User: The target is a subtilisin-like serine protease from Methanosarcina, possibly just one domain: MAKSVIVELRAPANFSMQEALDSDVAKLPGFKIDPECGPVPVSPSKETVKNLEIENEKVFLIRGTVEEEKEEELKRLPDVLKVWNDTQIEPF

The starting binder is an antibody Fv: VH: QITLKESGPTLVKPTQTLTLTCTFSGFPFNNDDVSISWIRQPPGKALEWLASIWSDDTKLNNPSLKSRLTVTKDTSKNQVVLTMTNMDPVDTATYYCARFEFEVDSGSDDEIWGQGTLVTVSS VL: DIQMTQSPSSLSTSVGDRVTITCRASQDIRNWFAWYQQKPGKAPKLLIYAADKLESGVASRFSGSGSGTDFTFTISSLQPEDVATYFCQQNLFVRMTFGQGTKLEIK

A model of the two together, with the target as the first chain:
Amino acid sequence: MAKSVIVELRAPANFSMQEALDSDVAKLPGFKIDPECGPVPVSPSKETVKNLEIENEKVFLIRGTVEEEKEEELKRLPDVLKVWNDTQIEPF
Amino acid sequence: QITLKESGPTLVKPTQTLTLTCTFSGFPFNNDDVSISWIRQPPGKALEWLASIWSDDTKLNNPSLKSRLTVTKDTSKNQVVLTMTNMDPVDTATYYCARFEFEVDSGSDDEIWGQGTLVTVSS
Amino acid sequence: DIQMTQSPSSLSTSVGDRVTITCRASQDIRNWFAWYQQKPGKAPKLLIYAADKLESGVASRFSGSGSGTDFTFTISSLQPEDVATYFCQQNLFVRMTFGQGTKLEIK
């Protein structure tokens, strides 16, 4: 069964949307990116910057669905800061 | 300081294409966490988000209008351009451009809006 | 698409009164929520972001609360300059939808 999620992906400041589309997250078998919402750059939260000491970097929000058996693998991918459950947004 | 100003035609005929320009100053549009967005407001009605563009050319469109919208930028001129095809009288609205900075845990803060431009779609 | 239902649509009250405006989202939007003020002929002005955080330069009589689907905006003591229309907004993951607004007037 697939879950709706939002993936918070850390990236270098010069990363583009295309590079986020080519990320290990976007290529994970069992993950499908939302075709209506491409990766969106946002600032890291002030707490994230302080706690992780990441400056001059950006975060991409990647909306999609992940098969439940792949969720833990998704969370462990490099540069994945957080995976949010998006239970309000069902694929169906 | 930071300013944004919308420009373009104030009267458009049905079926025509609207092109609006947002001219901004007071910040470099090279910060990848800053977007310039288009929002419209029909007279007496709610605001409606249309599209957003980031300095790296990342774009996000309102899904209900996606086929009609194109957003582009020209950073050498400090401009963002909205194109909206097949205009209809229901598209009569004040069109705003605005600068947003989104943070993961808090959404948008520290935003700046243009003054808006009224576009009337009429025969 | 996330719908924002705002109540009341208009409100008339006296200087010094407490004002309460509510907004309900059609789904859980966590705290990705804002309140705006708009005066005639002007662009919206952000008052409250992240549901309960006051924007810089905004008077302390304004406040917000709530999370998830139910949000409340309060003016603790209405001032004459607060006559305006107030909008709620969700911005969950950079998508935006707005409430229809509440027109606030002084008796």

Where does it sit?

Advisor: Numbering each chain sequentially, not by an antibody scheme, the heavy-chain loops gather around target Val40 to Ser45, while light-chain CDR3 meets a hydrophobic patch formed by target Ile6, Val40 and Leu61. Every structure and binding outcome here is a prediction, not a measurement.

User: Where does the light-chain Val94→Ile variant land relative to the start?

Advisor: Below it, by prediction. Light-chain Val94 rests against target Val40, and the variant cannot be placed reliably. There may be no room for the extra carbon. The start remains the working design.

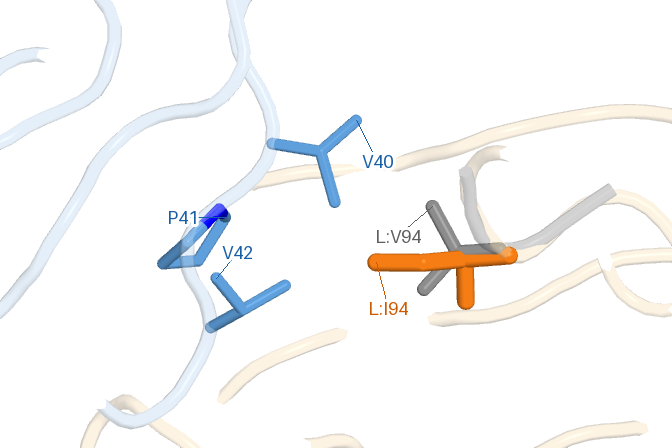
Light-chain Val94→Ile, overlaid on the earlier pose near target Val40, Pro41 and Val42, with the old side chain gray, the new orange and target residues blue. Here and below, any dashes link polar atoms that lie close in one sampled model; a bond that most other predictions lack is treated as absent in the text.

User: Do heavy-chain Asp32→Ser and Asp109→Thr leave affinity intact?

Advisor: Predicted affinity actually increases, and both are kept. In CDR1, Ser32 gives up a salt bridge to target Lys58, while CDR3 position 109 has no lasting contact either way. Heavy-chain Glu103 and Val104 gain contacts along target Ser43 to Ser45, so CDR3 may sit better, but neither mutation can be credited alone.

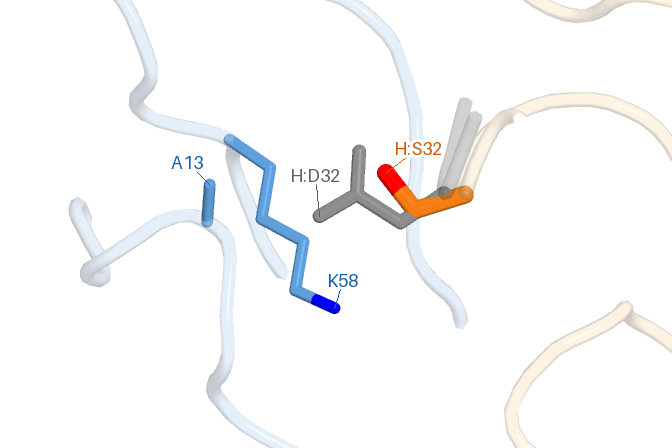
Heavy-chain Asp32→Ser near target Ala13 and Lys58.

User: Would heavy-chain Ser32→Phe with Phe102→Tyr be a gain or a loss?

Advisor: Neither one, as modelled, so they are not kept. Phe32 reaches target Ala13, Ser43 and Lys58, but heavy-chain Asp56 loses its salt bridge to that lysine, perhaps offsetting the benefit. In CDR3, Tyr102 lies against target Val42 just as phenylalanine does.

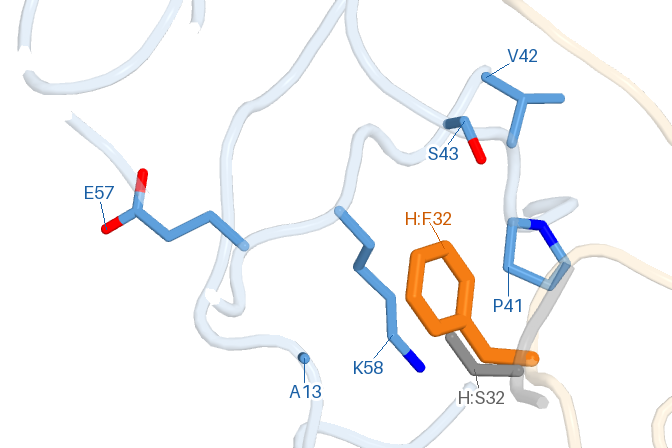
Heavy-chain Ser32→Phe among target Ala13, Ser43 and Lys58.

User: How's binding affected by heavy-chain Glu103→Thr?

Advisor: It isn't, really, in the prediction. Both side chains touch target Ser43, a contact that apparently needs no charge. The working design keeps glutamate.

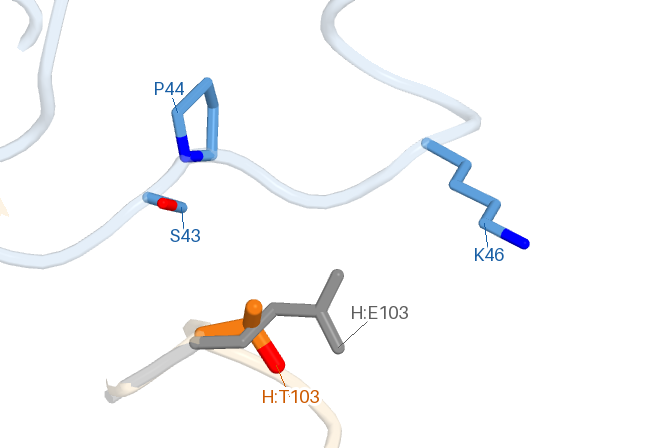
Heavy-chain Glu103→Thr beside target Ser43, Pro44 and Lys46.

User: Where does heavy-chain Ser32→Asp with light-chain Arg30→Asn land?

Advisor: Below the working design, as computed. The salt bridge to target Lys58 returns, but the shorter Asn30 in light-chain CDR1 only grazes target Trp84, and the binder shifts. Losing arginine's contact with that ring may matter, though this round cannot separate the mutations.

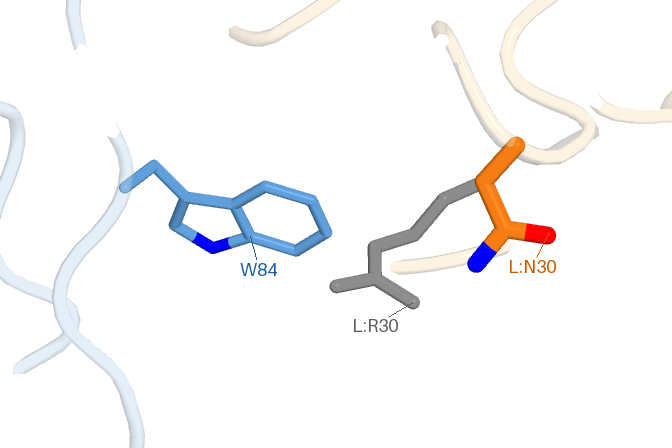
Light-chain Arg30→Asn near target Trp84, with the old binder overlaid on the new pose.

User: Does affinity survive heavy-chain Trp54→Ile with light-chain Leu92→Asp?

Advisor: No, predicted affinity drops sharply, and no dependable placement emerges. Beforehand, Trp54 in heavy-chain CDR2 covers target Pro41, and light-chain Leu92 brushes target Ile6 and Arg63. Removing a broad ring could be costly, as could putting a charge beside a hydrophobic patch.

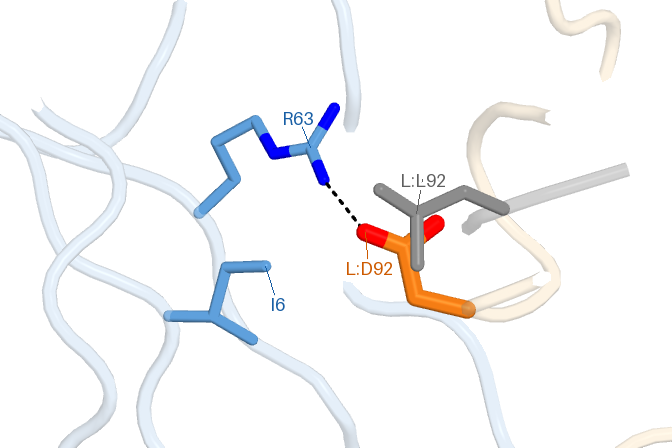
Light-chain Leu92→Asp near target Ile6 and Arg63.

User: Would heavy-chain Phe102→Leu with light-chain Phe93→Met be a gain or a loss?

Advisor: Neither is predicted. Leu102 keeps the contact with target Val42 and the backbone hydrogen bond to Ser43. Met93 covers most of the same target patch, including Ile6, Val40 and Leu61. Hydrophobic bulk seems to serve without aromatic rings, but the working design retains both phenylalanines.

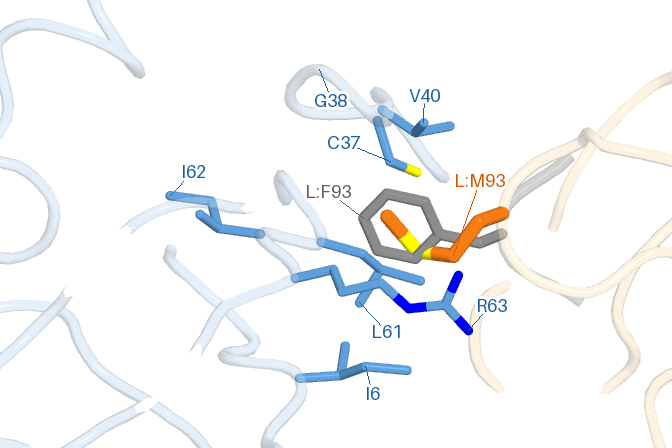
Light-chain Phe93→Met against target Ile6, Cys37, Val40, Leu61 and Arg63.

User: How's binding affected by light-chain Arg30→Tyr?

Advisor: Positively, in the model, and tyrosine is carried forward. It still lies against target Trp84 and adds a hydrogen bond to the backbone of target Asn85, a pairing that plausibly suits a ring tipped with a hydroxyl. Elsewhere, heavy-chain Glu103 gains a salt bridge to target Lys46, while heavy-chain Asp56 loses its own to target Lys58.

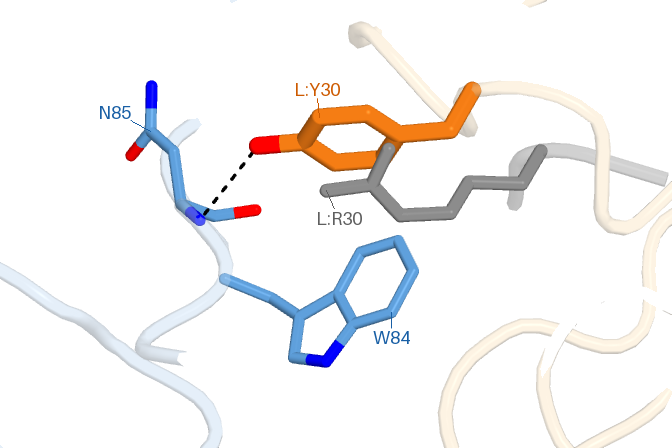
Light-chain Arg30→Tyr beside target Trp84 and Asn85.

User: Where does heavy-chain Asp105→Gln land relative to the working design?

Advisor: Below it, by prediction. This CDR3 side chain leaves target Ser45 for Trp84. The shorter aspartate may fit the loop better, but neighbouring residues gain contacts in the variant, so the cause is unclear.

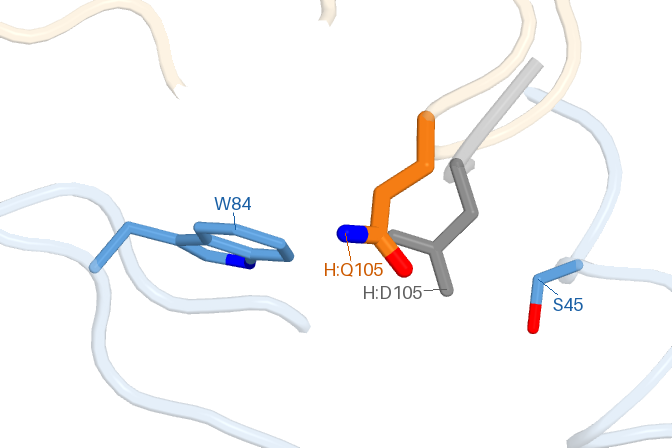
Heavy-chain Asp105→Gln with target Ser45 and Trp84.

User: Do heavy-chain Phe102→Ile and Val104→Ser leave affinity intact?

Advisor: No, computed affinity drops. Both positions keep their backbone hydrogen bonds to target Ser43. Serine trades valine's packing against target Glu8, Pro44 and Ser45 for contact with Val59 and a hydrogen bond to the Ser45 backbone. Heavy-chain Asp105 also approaches the like-charged target Glu8, though it gains a salt bridge to target Lys82. Reduced packing or repulsion may contribute, and either mutation could be responsible.

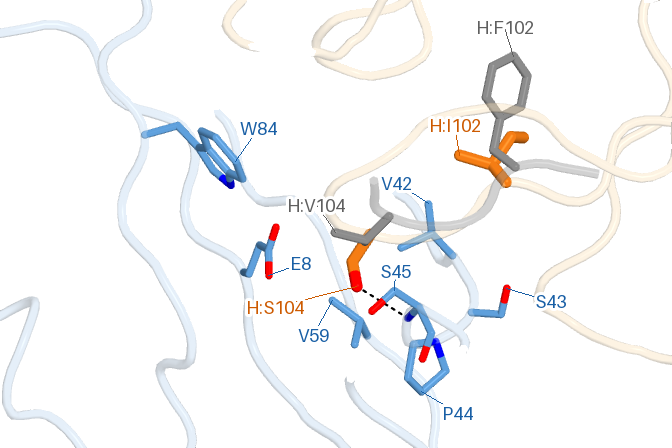
Heavy-chain Val104→Ser and Phe102→Ile near target Glu8, Val42 to Ser45, and Val59.

User: Would light-chain Arg95→Leu be a gain or a loss?

Advisor: A predicted gain, and it joins the working design. This CDR3 arginine sits close to target Arg63, so neutral leucine, which only skims that residue, probably relieves repulsion. Heavy-chain Trp54 also regains a hydrogen bond to the backbone of target Pro41.

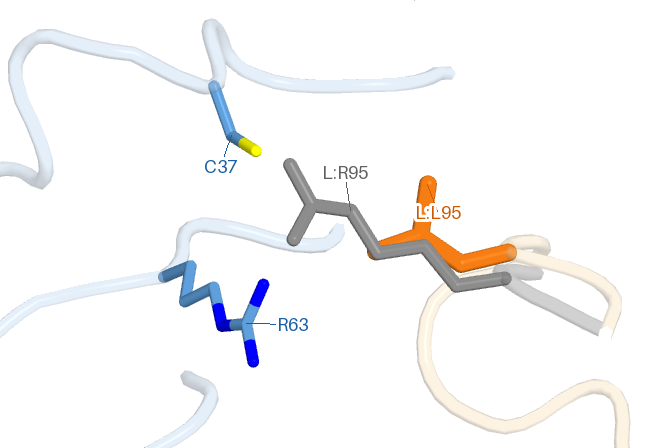
Light-chain Arg95→Leu near target Cys37 and Arg63.

User: How's binding affected by heavy-chain Asn31→Thr with Asp33→Thr?

Advisor: Hardly at all, as modelled, and neither is adopted. CDR1 position 31 has no stable contact before or after. Thr33 touches target Pro41, Val42 and Lys58 but loses aspartate's hydrogen bond to target Ser43. Heavy-chain Glu101 bonds to that serine instead, possibly compensating.

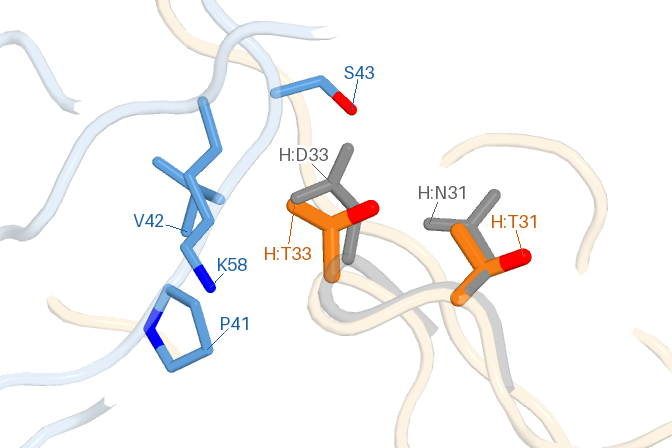
Heavy-chain Asp33→Thr and Asn31→Thr with target Pro41, Val42, Ser43 and Lys58.

User: Where does light-chain Tyr30→Asn land?

Advisor: Below the working design in predicted binding. Asparagine still touches target Trp84 but lacks the hydrogen bond to the Asn85 backbone. Polarity alone seems insufficient without tyrosine's reach and ring.

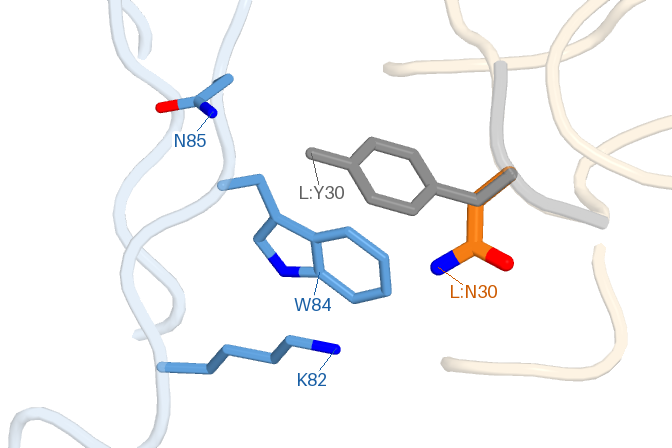
Light-chain Tyr30→Asn near target Lys82, Trp84 and Asn85.

User: Does heavy-chain Asn31→Thr alone leave affinity intact?

Advisor: No, it is expected to drop. Neither residue steadily touches the target, so direct contacts offer no explanation, although heavy-chain Asp105 loses contact with target Ser45. The earlier pairing with Asp33→Thr may mask this cost.

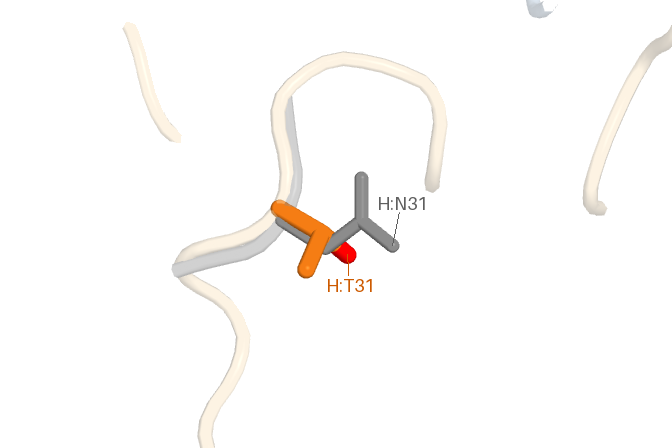
Heavy-chain Asn31→Thr, with no target residue close enough to draw.

User: Would heavy-chain Trp54→Leu with light-chain Tyr30→Trp be a gain or a loss?

Advisor: A large predicted loss, with no trustworthy pose. Leucine cannot reproduce Trp54's ring contact with target Val40 and Pro41 or offer a side-chain hydrogen bond, and Trp30 lacks tyrosine's hydroxyl. Both rounds replacing heavy-chain Trp54 fare very poorly, which implicates it, though each includes another mutation.

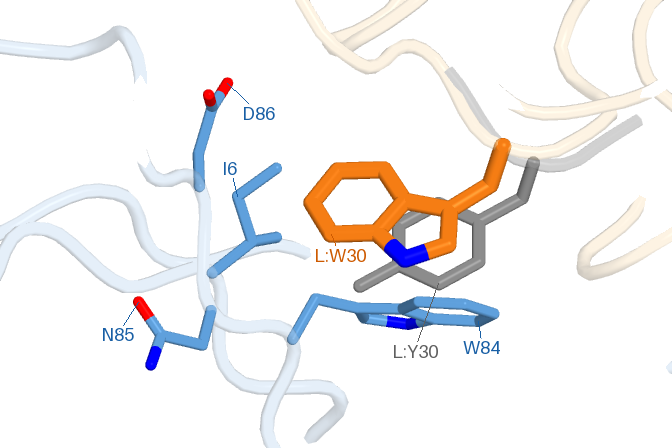
Light-chain Tyr30→Trp near target Ile6, Trp84, Asn85 and Asp86.

User: How's binding affected by heavy-chain Ser106→Arg?

Advisor: Negatively, by prediction. Neither side chain holds a target contact, leaving the reason uncertain. A long, positive residue might disturb CDR3 or be unwelcome near target Lys46.

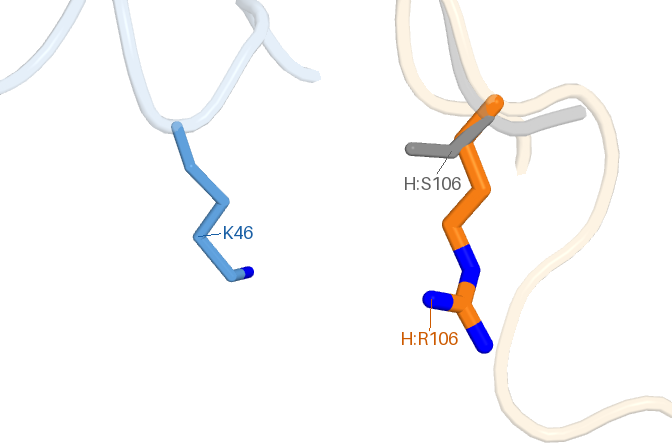
Heavy-chain Ser106→Arg near target Lys46.

User: Where does heavy-chain Ser108→Thr land?

Advisor: Below the working design, as computed. This CDR3 position makes no persistent contact in either form. Light-chain Asp1 loses a hydrogen bond to target Gln88 and heavy-chain Val104 gains contact with target Val59, which does not clearly explain the decline.

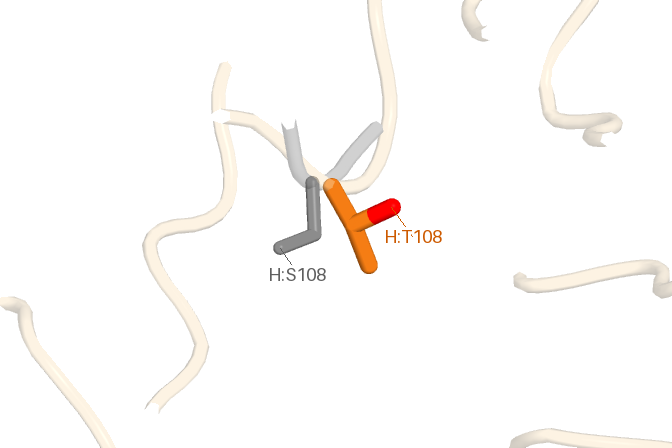
Heavy-chain Ser108→Thr, with no target residue within drawing range.

User: Which design is best overall?

Advisor: The one carrying heavy-chain Asp32→Ser and Asp109→Thr with light-chain Arg30→Tyr and Arg95→Leu. It is predicted to bind far better than the start, with moderate confidence in the modelled interface.

Its sequence is: VH: QITLKESGPTLVKPTQTLTLTCTFSGFPFNNSDVSISWIRQPPGKALEWLASIWSDDTKLNNPSLKSRLTVTKDTSKNQVVLTMTNMDPVDTATYYCARFEFEVDSGSTDEIWGQGTLVTVSS VL: DIQMTQSPSSLSTSVGDRVTITCRASQDIYNWFAWYQQKPGKAPKLLIYAADKLESGVASRFSGSGSGTDFTFTISSLQPEDVATYFCQQNLFVLMTFGQGTKLEIK

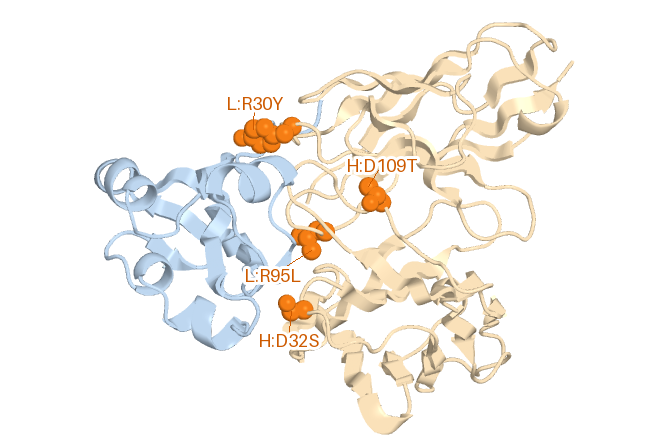
The final complex, with the target pale blue, the binder pale orange and side chains that differ from the start as orange spheres.

User: What does this target want from a binder?

Advisor: On the heavy chain, the predictions favor backbone hydrogen bonds from positions 102 and 104 to target Ser43. Position 102 appears to accept phenylalanine, tyrosine or leucine against target Val42, while Val104 and Asp105 are best retained beside target Ser45. Heavy-chain Trp54 supplies a broad ring over target Val40 and Pro41. Heavy-chain Ser32 and Thr109 are favored as a pair, with no apparent need for a salt bridge to target Lys58.

On the light chain, they favor a bulky hydrophobic residue at 93 on the target's Ile6, Val40 and Leu61 patch, valine at 94, and uncharged leucine at 95. Tyrosine at 30 both meets target Trp84 and reaches the Asn85 backbone.

They argue against positive charge beside target Arg63, isoleucine at light-chain 94, asparagine at light-chain 30 and, probably, replacing heavy-chain Trp54. Heavy-chain Asn31, Ser106 and Ser108 also deserve caution, since the mutations tried there lower predicted binding even without steady target contact.